# Side-chain replacements in a minibinder against UPF0225 protein KDF56_19580

Let's begin with the starting design, a helical minibinder of 63 residues that sits against the bacterial UPF0225 protein KDF56_19580.

Target: MNDSETERPQRRDERPCPCGSGRSYGTCCMPFHHGKAKAPTAEALMRSRYSAYYFRNSDYLVETKHPDHREPGLRKGLEKTIHQVNWAGLEILSISKGGHDDKTGKVEFIARYFAQGEPQEHHEISRFRRFKGEWKYVDDRG

Starting design: MENFDDLTPEEFIEYLESVHRLFSGSEYARELRRVVRELERGEGDLKKIMREFIRVILKMLFM

Here is the predicted structure of the unmutated complex.
């Protein structure tokens, strides 16, 4: 009998994934964050990067940025700023390529957040490319 | 850093300058410098300046 579901604190892996996929974190983005699997598509990578922002996982964001496109100071900039944003949702608007058999892809999205108590939106068309077989985020010049 | 509400205006300026130095080569450095200057002049709502700073930072970090 699982009578503790309403009485105990909900574990992070049991909560809905912040990326909005409708799956739990544990079955959606968590395996990617913990290195148990690699994102199989650009969309999966985008969702996992959004969830990494949500959980303040700077290491994942650095590791999934394409190595040839990492700006100097990226890690420090993330560490100084990532806690100042309260993410409130992700909406995927369009996807171009980025599938299992593709080497490049684009994902257009709106990420919603609160900053200083006010609702904000970040709209981006992100470019993705495989690097040594793994999907990596390139830039916002989609 | 956990919460900007705990910073004095002087401490916040130091924080913004440290972020500006990290991203001085970014195409968004001009926008960031503008935000710092607004704060230094003491004009406007601190919360609005902070929101603009965060918006610029997100552009520089890319999602």

The binder's first helix lies along the target helix bearing Gly77 and Lys80. Its third helix crosses the target's strands near Tyr113, and its final residue, Met63, nestles among the target's Met46, Tyr50, Tyr53, Trp87 and Phe109. Everything here is computational: structures and outcomes come from prediction, not experiment.

## L58I+M63F

This mutant's predicted binding outperforms the starting design's. The binder's Ile58 keeps leucine's contacts with the target's Trp87, Tyr113 and His122, and adds Val85. Phe63 retains methionine's packing partners and also reaches the target's Ala111, although its backbone hydrogen bonds rearrange. A ring plausibly suits this aromatic pocket, but either replacement could be responsible. Both go into the current lead.

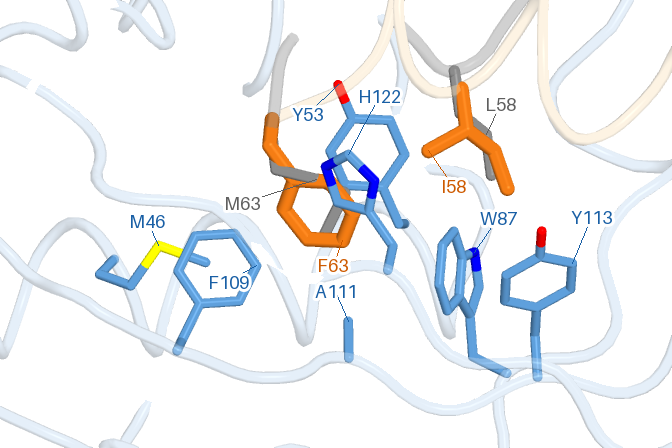
M63F and L58I, with old side chains gray, new ones orange and target residues blue, including Tyr53, Trp87 and Tyr113. Throughout, dashed lines are the polar contacts of just the one model drawn; the discussion ignores those that don't recur across predictions.

## F23S+I54F

I'd call this pair a loser for predicted binding. The binder's Phe23 covers the target's Gly73 and Gly77, whereas little, polar serine makes no steady contact. In helix 3, Phe54 trades the target's Tyr113 and Ala115 for Gln84, and the binder's Glu27 loses its salt bridge to Arg141. Glycines leave a helix surface open to packing, so uncovering them may be costly.

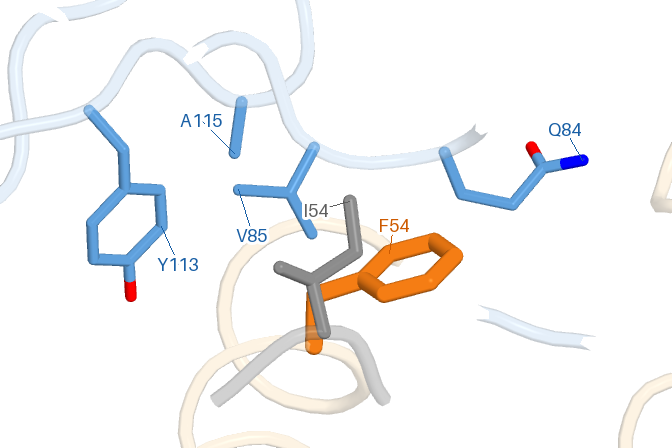
I54F with the target's Gln84, Val85, Tyr113 and Ala115.

## F4W+F23P

Introducing F4W+F23P lowers the predicted affinity. In the binder's opening loop, Trp4 only grazes the target's Gln84, where phenylalanine rests against it. Pro23 abandons the glycines, and the binder's Tyr15 and Leu22 lose interactions with the target's Lys80. Proline lacks a backbone NH and may disturb helix 1, though we cannot separate that from tryptophan's bulk.

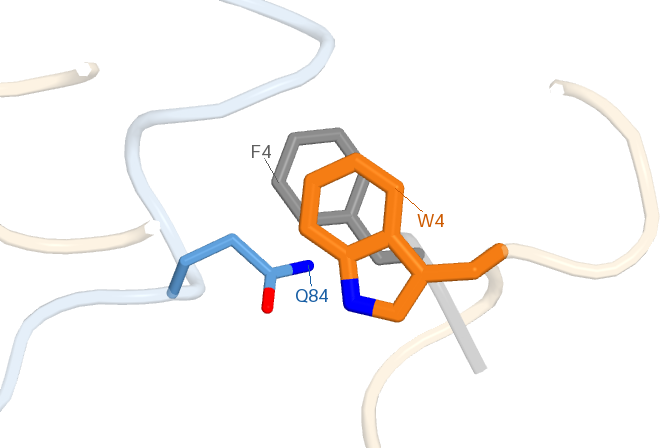
F4W beside the target's Gln84, with the old binder superimposed on the new pose.

## E2D+L22I

This mutant may well bind as tightly as the current lead, according to the prediction. Neither acid at binder position 2 touches the target steadily. Ile22 keeps the target's Lys76 and Lys80 and adds Gly73 and Gly77, while the neighboring Phe23 lets go of Gly73. Perhaps coverage is mostly redistributed. Neither replacement is kept.

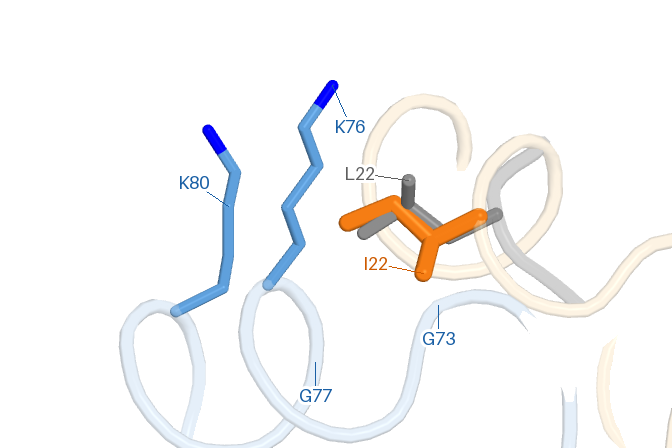
L22I with the target's Gly73, Lys76, Gly77 and Lys80.

## L22I+F62Y

Here the modelled binding surpasses the current lead's. Ile22 again reaches both glycines. Near the binder's end, Tyr62 preserves phenylalanine's packing with the target's Tyr53, Leu78 and Trp87, and adds hydrogen bonds to Thr81 and the backbone of Thr81 and Ile82. Since L22I brought no gain alongside E2D, I suspect the new hydroxyl, which finds polar partners beside a greasy site. Both replacements go forward.

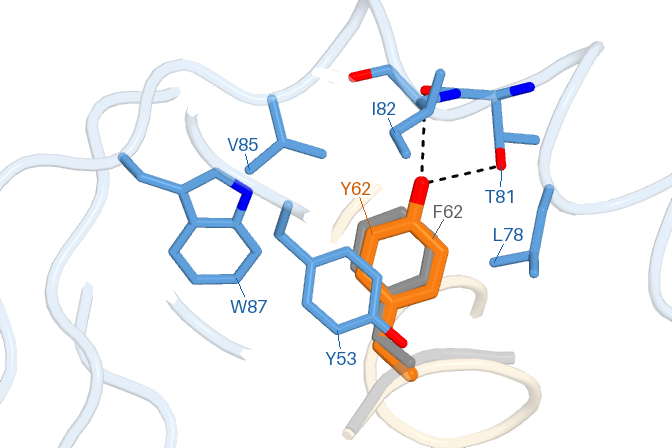
F62Y among the target's Tyr53, Leu78, Thr81, Ile82, Val85 and Trp87.

## I54F

I'd call I54F neutral for predicted binding. The binder's Ile54 touches the target's Tyr113, while phenylalanine lies against Thr81, Gln84 and Val85 instead. The Glu27 salt bridge, absent from the current lead, returns, but binder residues 2 and 4 lose backbone hydrogen bonds to Gln84. This looks like an even trade, and it points toward F23S in the earlier pair, although the background differs. Ile54 stays.

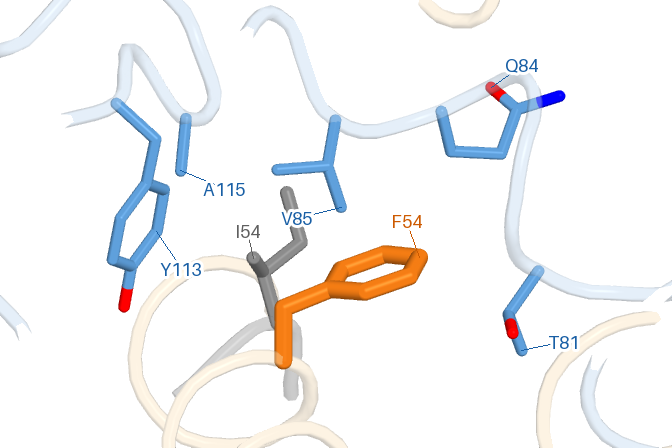
I54F with the target's Thr81, Gln84, Val85, Tyr113 and Ala115.

## F4Y+F63M

These replacements lower the computed affinity. The binder's Tyr4 still leans on the target's Gln84 but lacks the backbone hydrogen bond that Phe4 makes. Met63 keeps Tyr53, Trp87 and Phe109 while losing Met46, Tyr50, Ala111 and His122. A flexible chain seems to fill the pocket less well than a ring, though position 4 may contribute too.

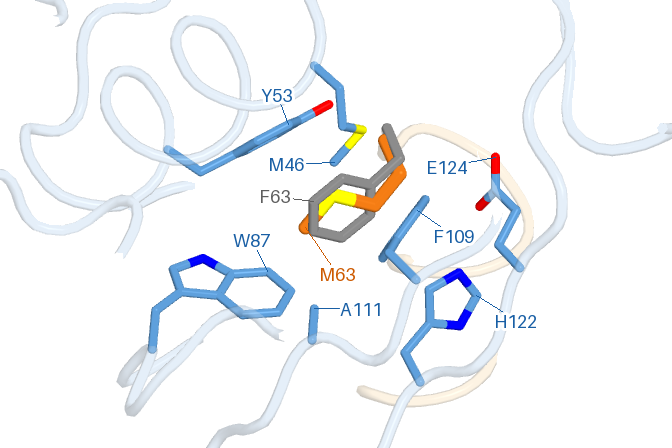
F63M in the target pocket that includes Met46, Trp87, Phe109 and Ala111.

## Y15W+F63L

This mutant is expected to bind less tightly than the current lead. On helix 1, Trp15 preserves tyrosine's hydrogen bond to the target's Lys80 backbone and adds packing with Thr81 and Gln84. Leu63, however, loses the target's Met46, Tyr50 and Ala111. The resemblance to the previous mutant suggests that being hydrophobic is not enough here, and that shape and reach matter.

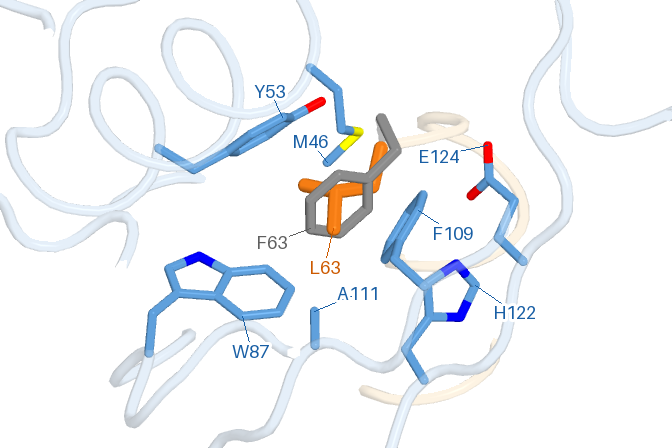
F63L with the target's Met46, Tyr53, Trp87, Phe109 and Ala111.

## I13L

The I13L mutant outperforms the current lead in predicted binding. Neither side chain at this helix 1 position steadily contacts the target, and the only gain is the binder's Ile54 regaining Ala115. The contacts explain little. Leucine favors helices more than isoleucine does, so the effect may be indirect. We keep Leu13.

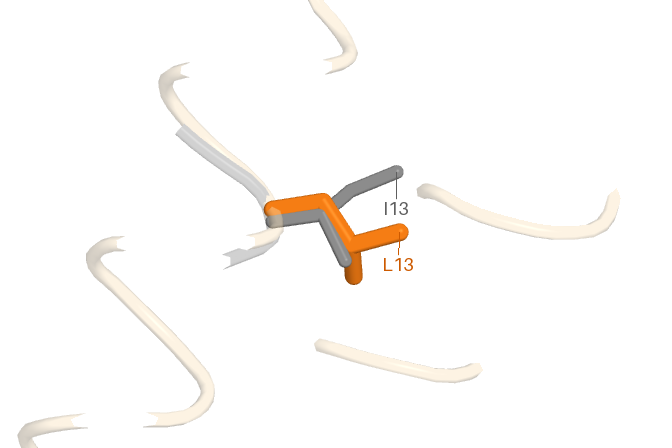
I13L, with no target residue near enough to draw.

## R55Q+F63Y

I'd call this pair a heavy loser for predicted binding. In the current lead, Arg55 merely brushes the target's Tyr113, while Phe63 fills the pocket. The mutant cannot be placed on the target reliably, so we have no new contacts to read. An added hydroxyl might crowd the pocket or lack a partner there, but losing the arginine could also matter.

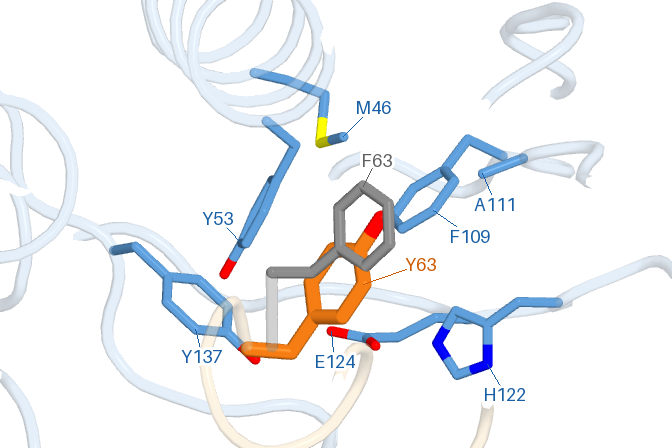
F63Y overlaid on the current lead's pose, near the target's Met46, Phe109, Glu124 and Tyr137.

## F4I+S26N

Introducing F4I+S26N raises the predicted affinity. In the current lead, Phe4 lies against the target's Gln84 and Gln116. Ile4 keeps the Gln84 packing and hydrogen bonds to it through the backbone, while the binder's Asp5 now bonds to Gln116. In the loop after helix 1, Asn26 just reaches the target's Pro72, where serine has no steady contact. A compact residue may help the opening loop settle, but the credit is shared, and both are kept.

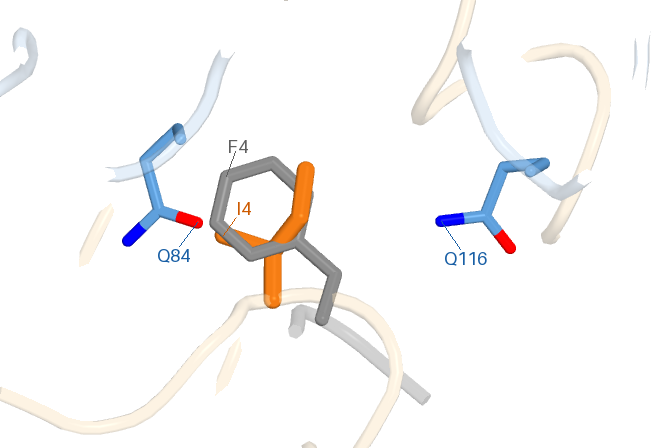
F4I with the target's Gln84 and Gln116.

## N3R+F23M

In the model, this mutant may well bind more tightly than the current lead. The binder's Asn3 scarcely meets the target, whereas Arg3 hydrogen bonds to Asn86 and the His83 backbone, despite approaching the target's similarly charged Arg56. Met23 gives up Gly77 but, unlike serine or proline, still covers Gly73. Arginine's reach offers a plausible explanation, though it is not tested separately. Both join the current lead.

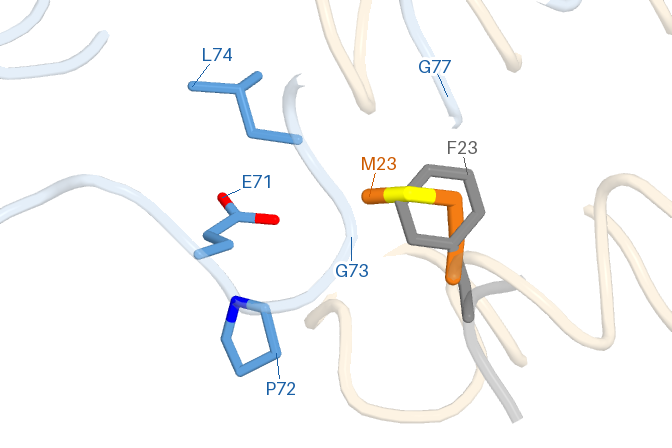
F23M beside the target's Glu71, Pro72, Gly73, Leu74 and Gly77.

## Y15F+R30G

This mutant's predicted binding parallels the current lead's. The binder's Phe15 loses the hydrogen bond to the target's Lys80 backbone but keeps packing on Lys80 and Gln84. Position 30, in helix 2, makes no steady contact as either arginine or glycine. The hydroxyl appears dispensable here, but the current lead stands.

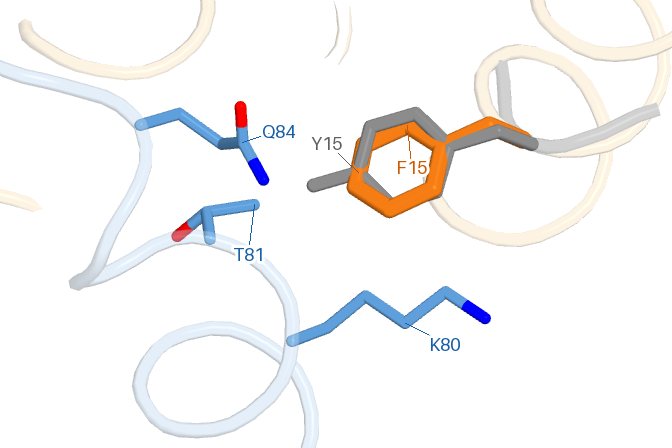
Y15F with the target's Lys80, Thr81 and Gln84.

## Y15F+R51I

I'd count this pair a loser for predicted binding. Phe15 behaves as before, so suspicion falls on helix 3. The binder's Ile51 touches the same target residues as arginine, Ala115, Gln116 and Glu118, but removes a positive charge beside that glutamate. The binder's Lys47 gains a salt bridge to Glu118, while Ile54 loses Ala115. A long, charged side chain may suit this polar edge better.

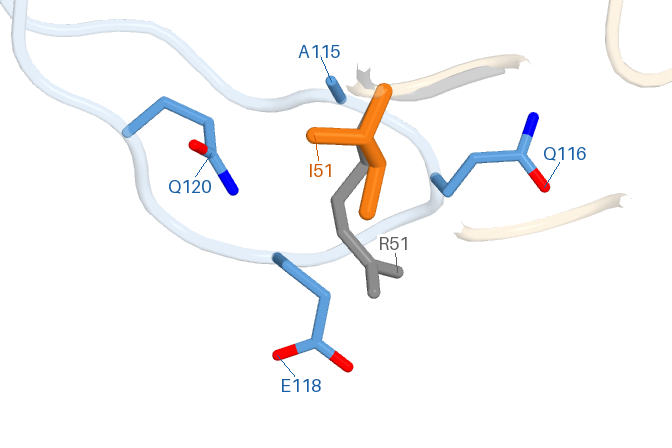
R51I with the target's Ala115, Gln116, Glu118 and Gln120.

## E2M

Introducing E2M leaves the predicted affinity about where it is. Both residues hydrogen bond to the target's Gln84 through the binder's backbone, which probably explains why the side chain matters so little. Glu2 stays.

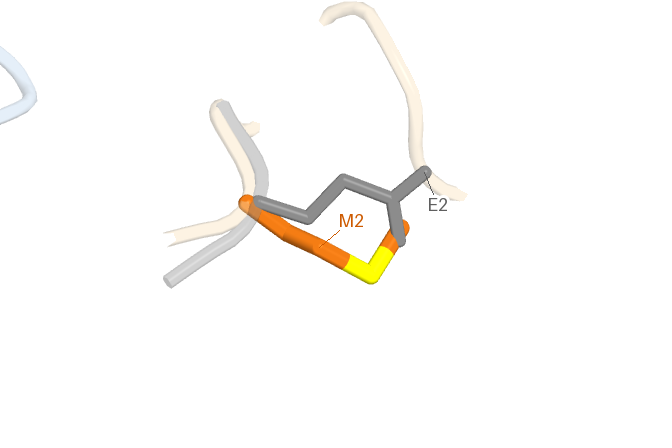
E2M, with no target residue within drawing range.

## I4H

This mutant is predicted to bind far less tightly than the current lead. The binder's His4 gains a hydrogen bond to the target's Gln116 but loses both the packing and the backbone bond to Gln84. Binder residues Asp5, Ser18 and Ile58 also lose contacts with Gln116, Lys80 and Val85, respectively. This single replacement suggests that position 4 holds the opening loop against Gln84, a job the polar ring does poorly.

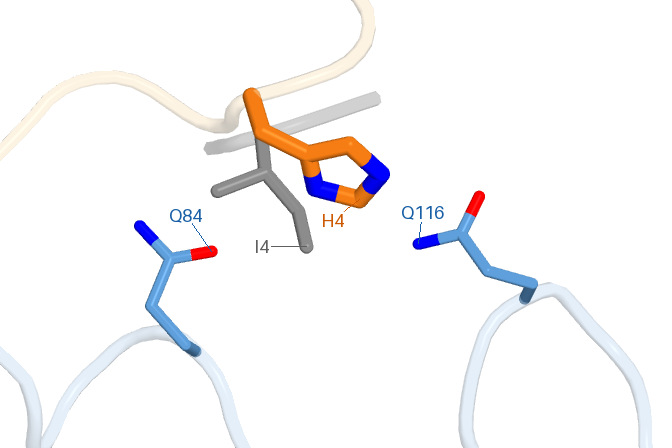
I4H with the target's Gln84 and Gln116.

## What this target wants from a binder

The best design overall carries N3R+F4I+I13L+L22I+F23M+S26N+L58I+F62Y+F63 in place of Met63, and its predicted binding is far better than the starting design's.

Final design: MERIDDLTPEEFLEYLESVHRIMSGNEYARELRRVVRELERGEGDLKKIMREFIRVIIKMLYF

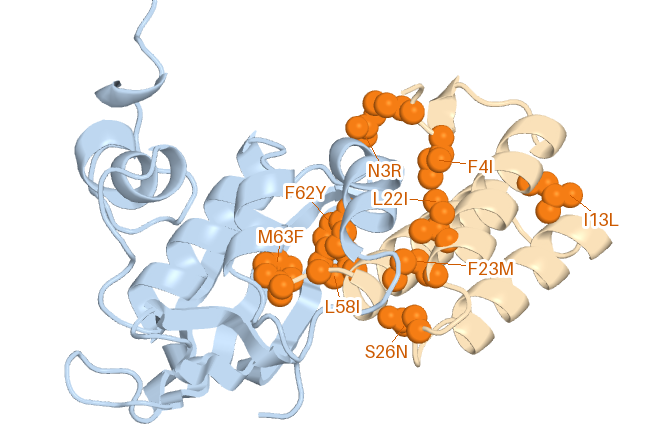
The final complex, with the target pale blue, the binder pale orange and side chains that differ from the start as orange spheres.

The predictions favor two aromatic anchors at the binder's end: Phe63 filling the target pocket around Met46, Tyr50 and Phe109, and Tyr62 combining packing with hydrogen bonds at the target's Thr81 and Ile82. Mutants that replace Phe63 with methionine, leucine or tyrosine all fare worse, though each carries a second replacement.

Around those anchors, they favor hydrophobic binder residues at 54 and 58 against the target's Val85 and Tyr113, and at 22 and 23 near its Gly73. Position 15 accommodates an aromatic ring against the target's Lys80, with or without a hydroxyl, and Arg51 seems worth keeping beside Glu118. In the opening loop, they favor compact, nonpolar Ile4 against the target's Gln84, with Arg3 reaching His83 and Asn86. Leu13 helps without steadily touching the target.

The clearest thing to avoid is histidine at binder position 4. Paired replacements also argue against tryptophan or tyrosine there, serine or proline at 23, and isoleucine at 51.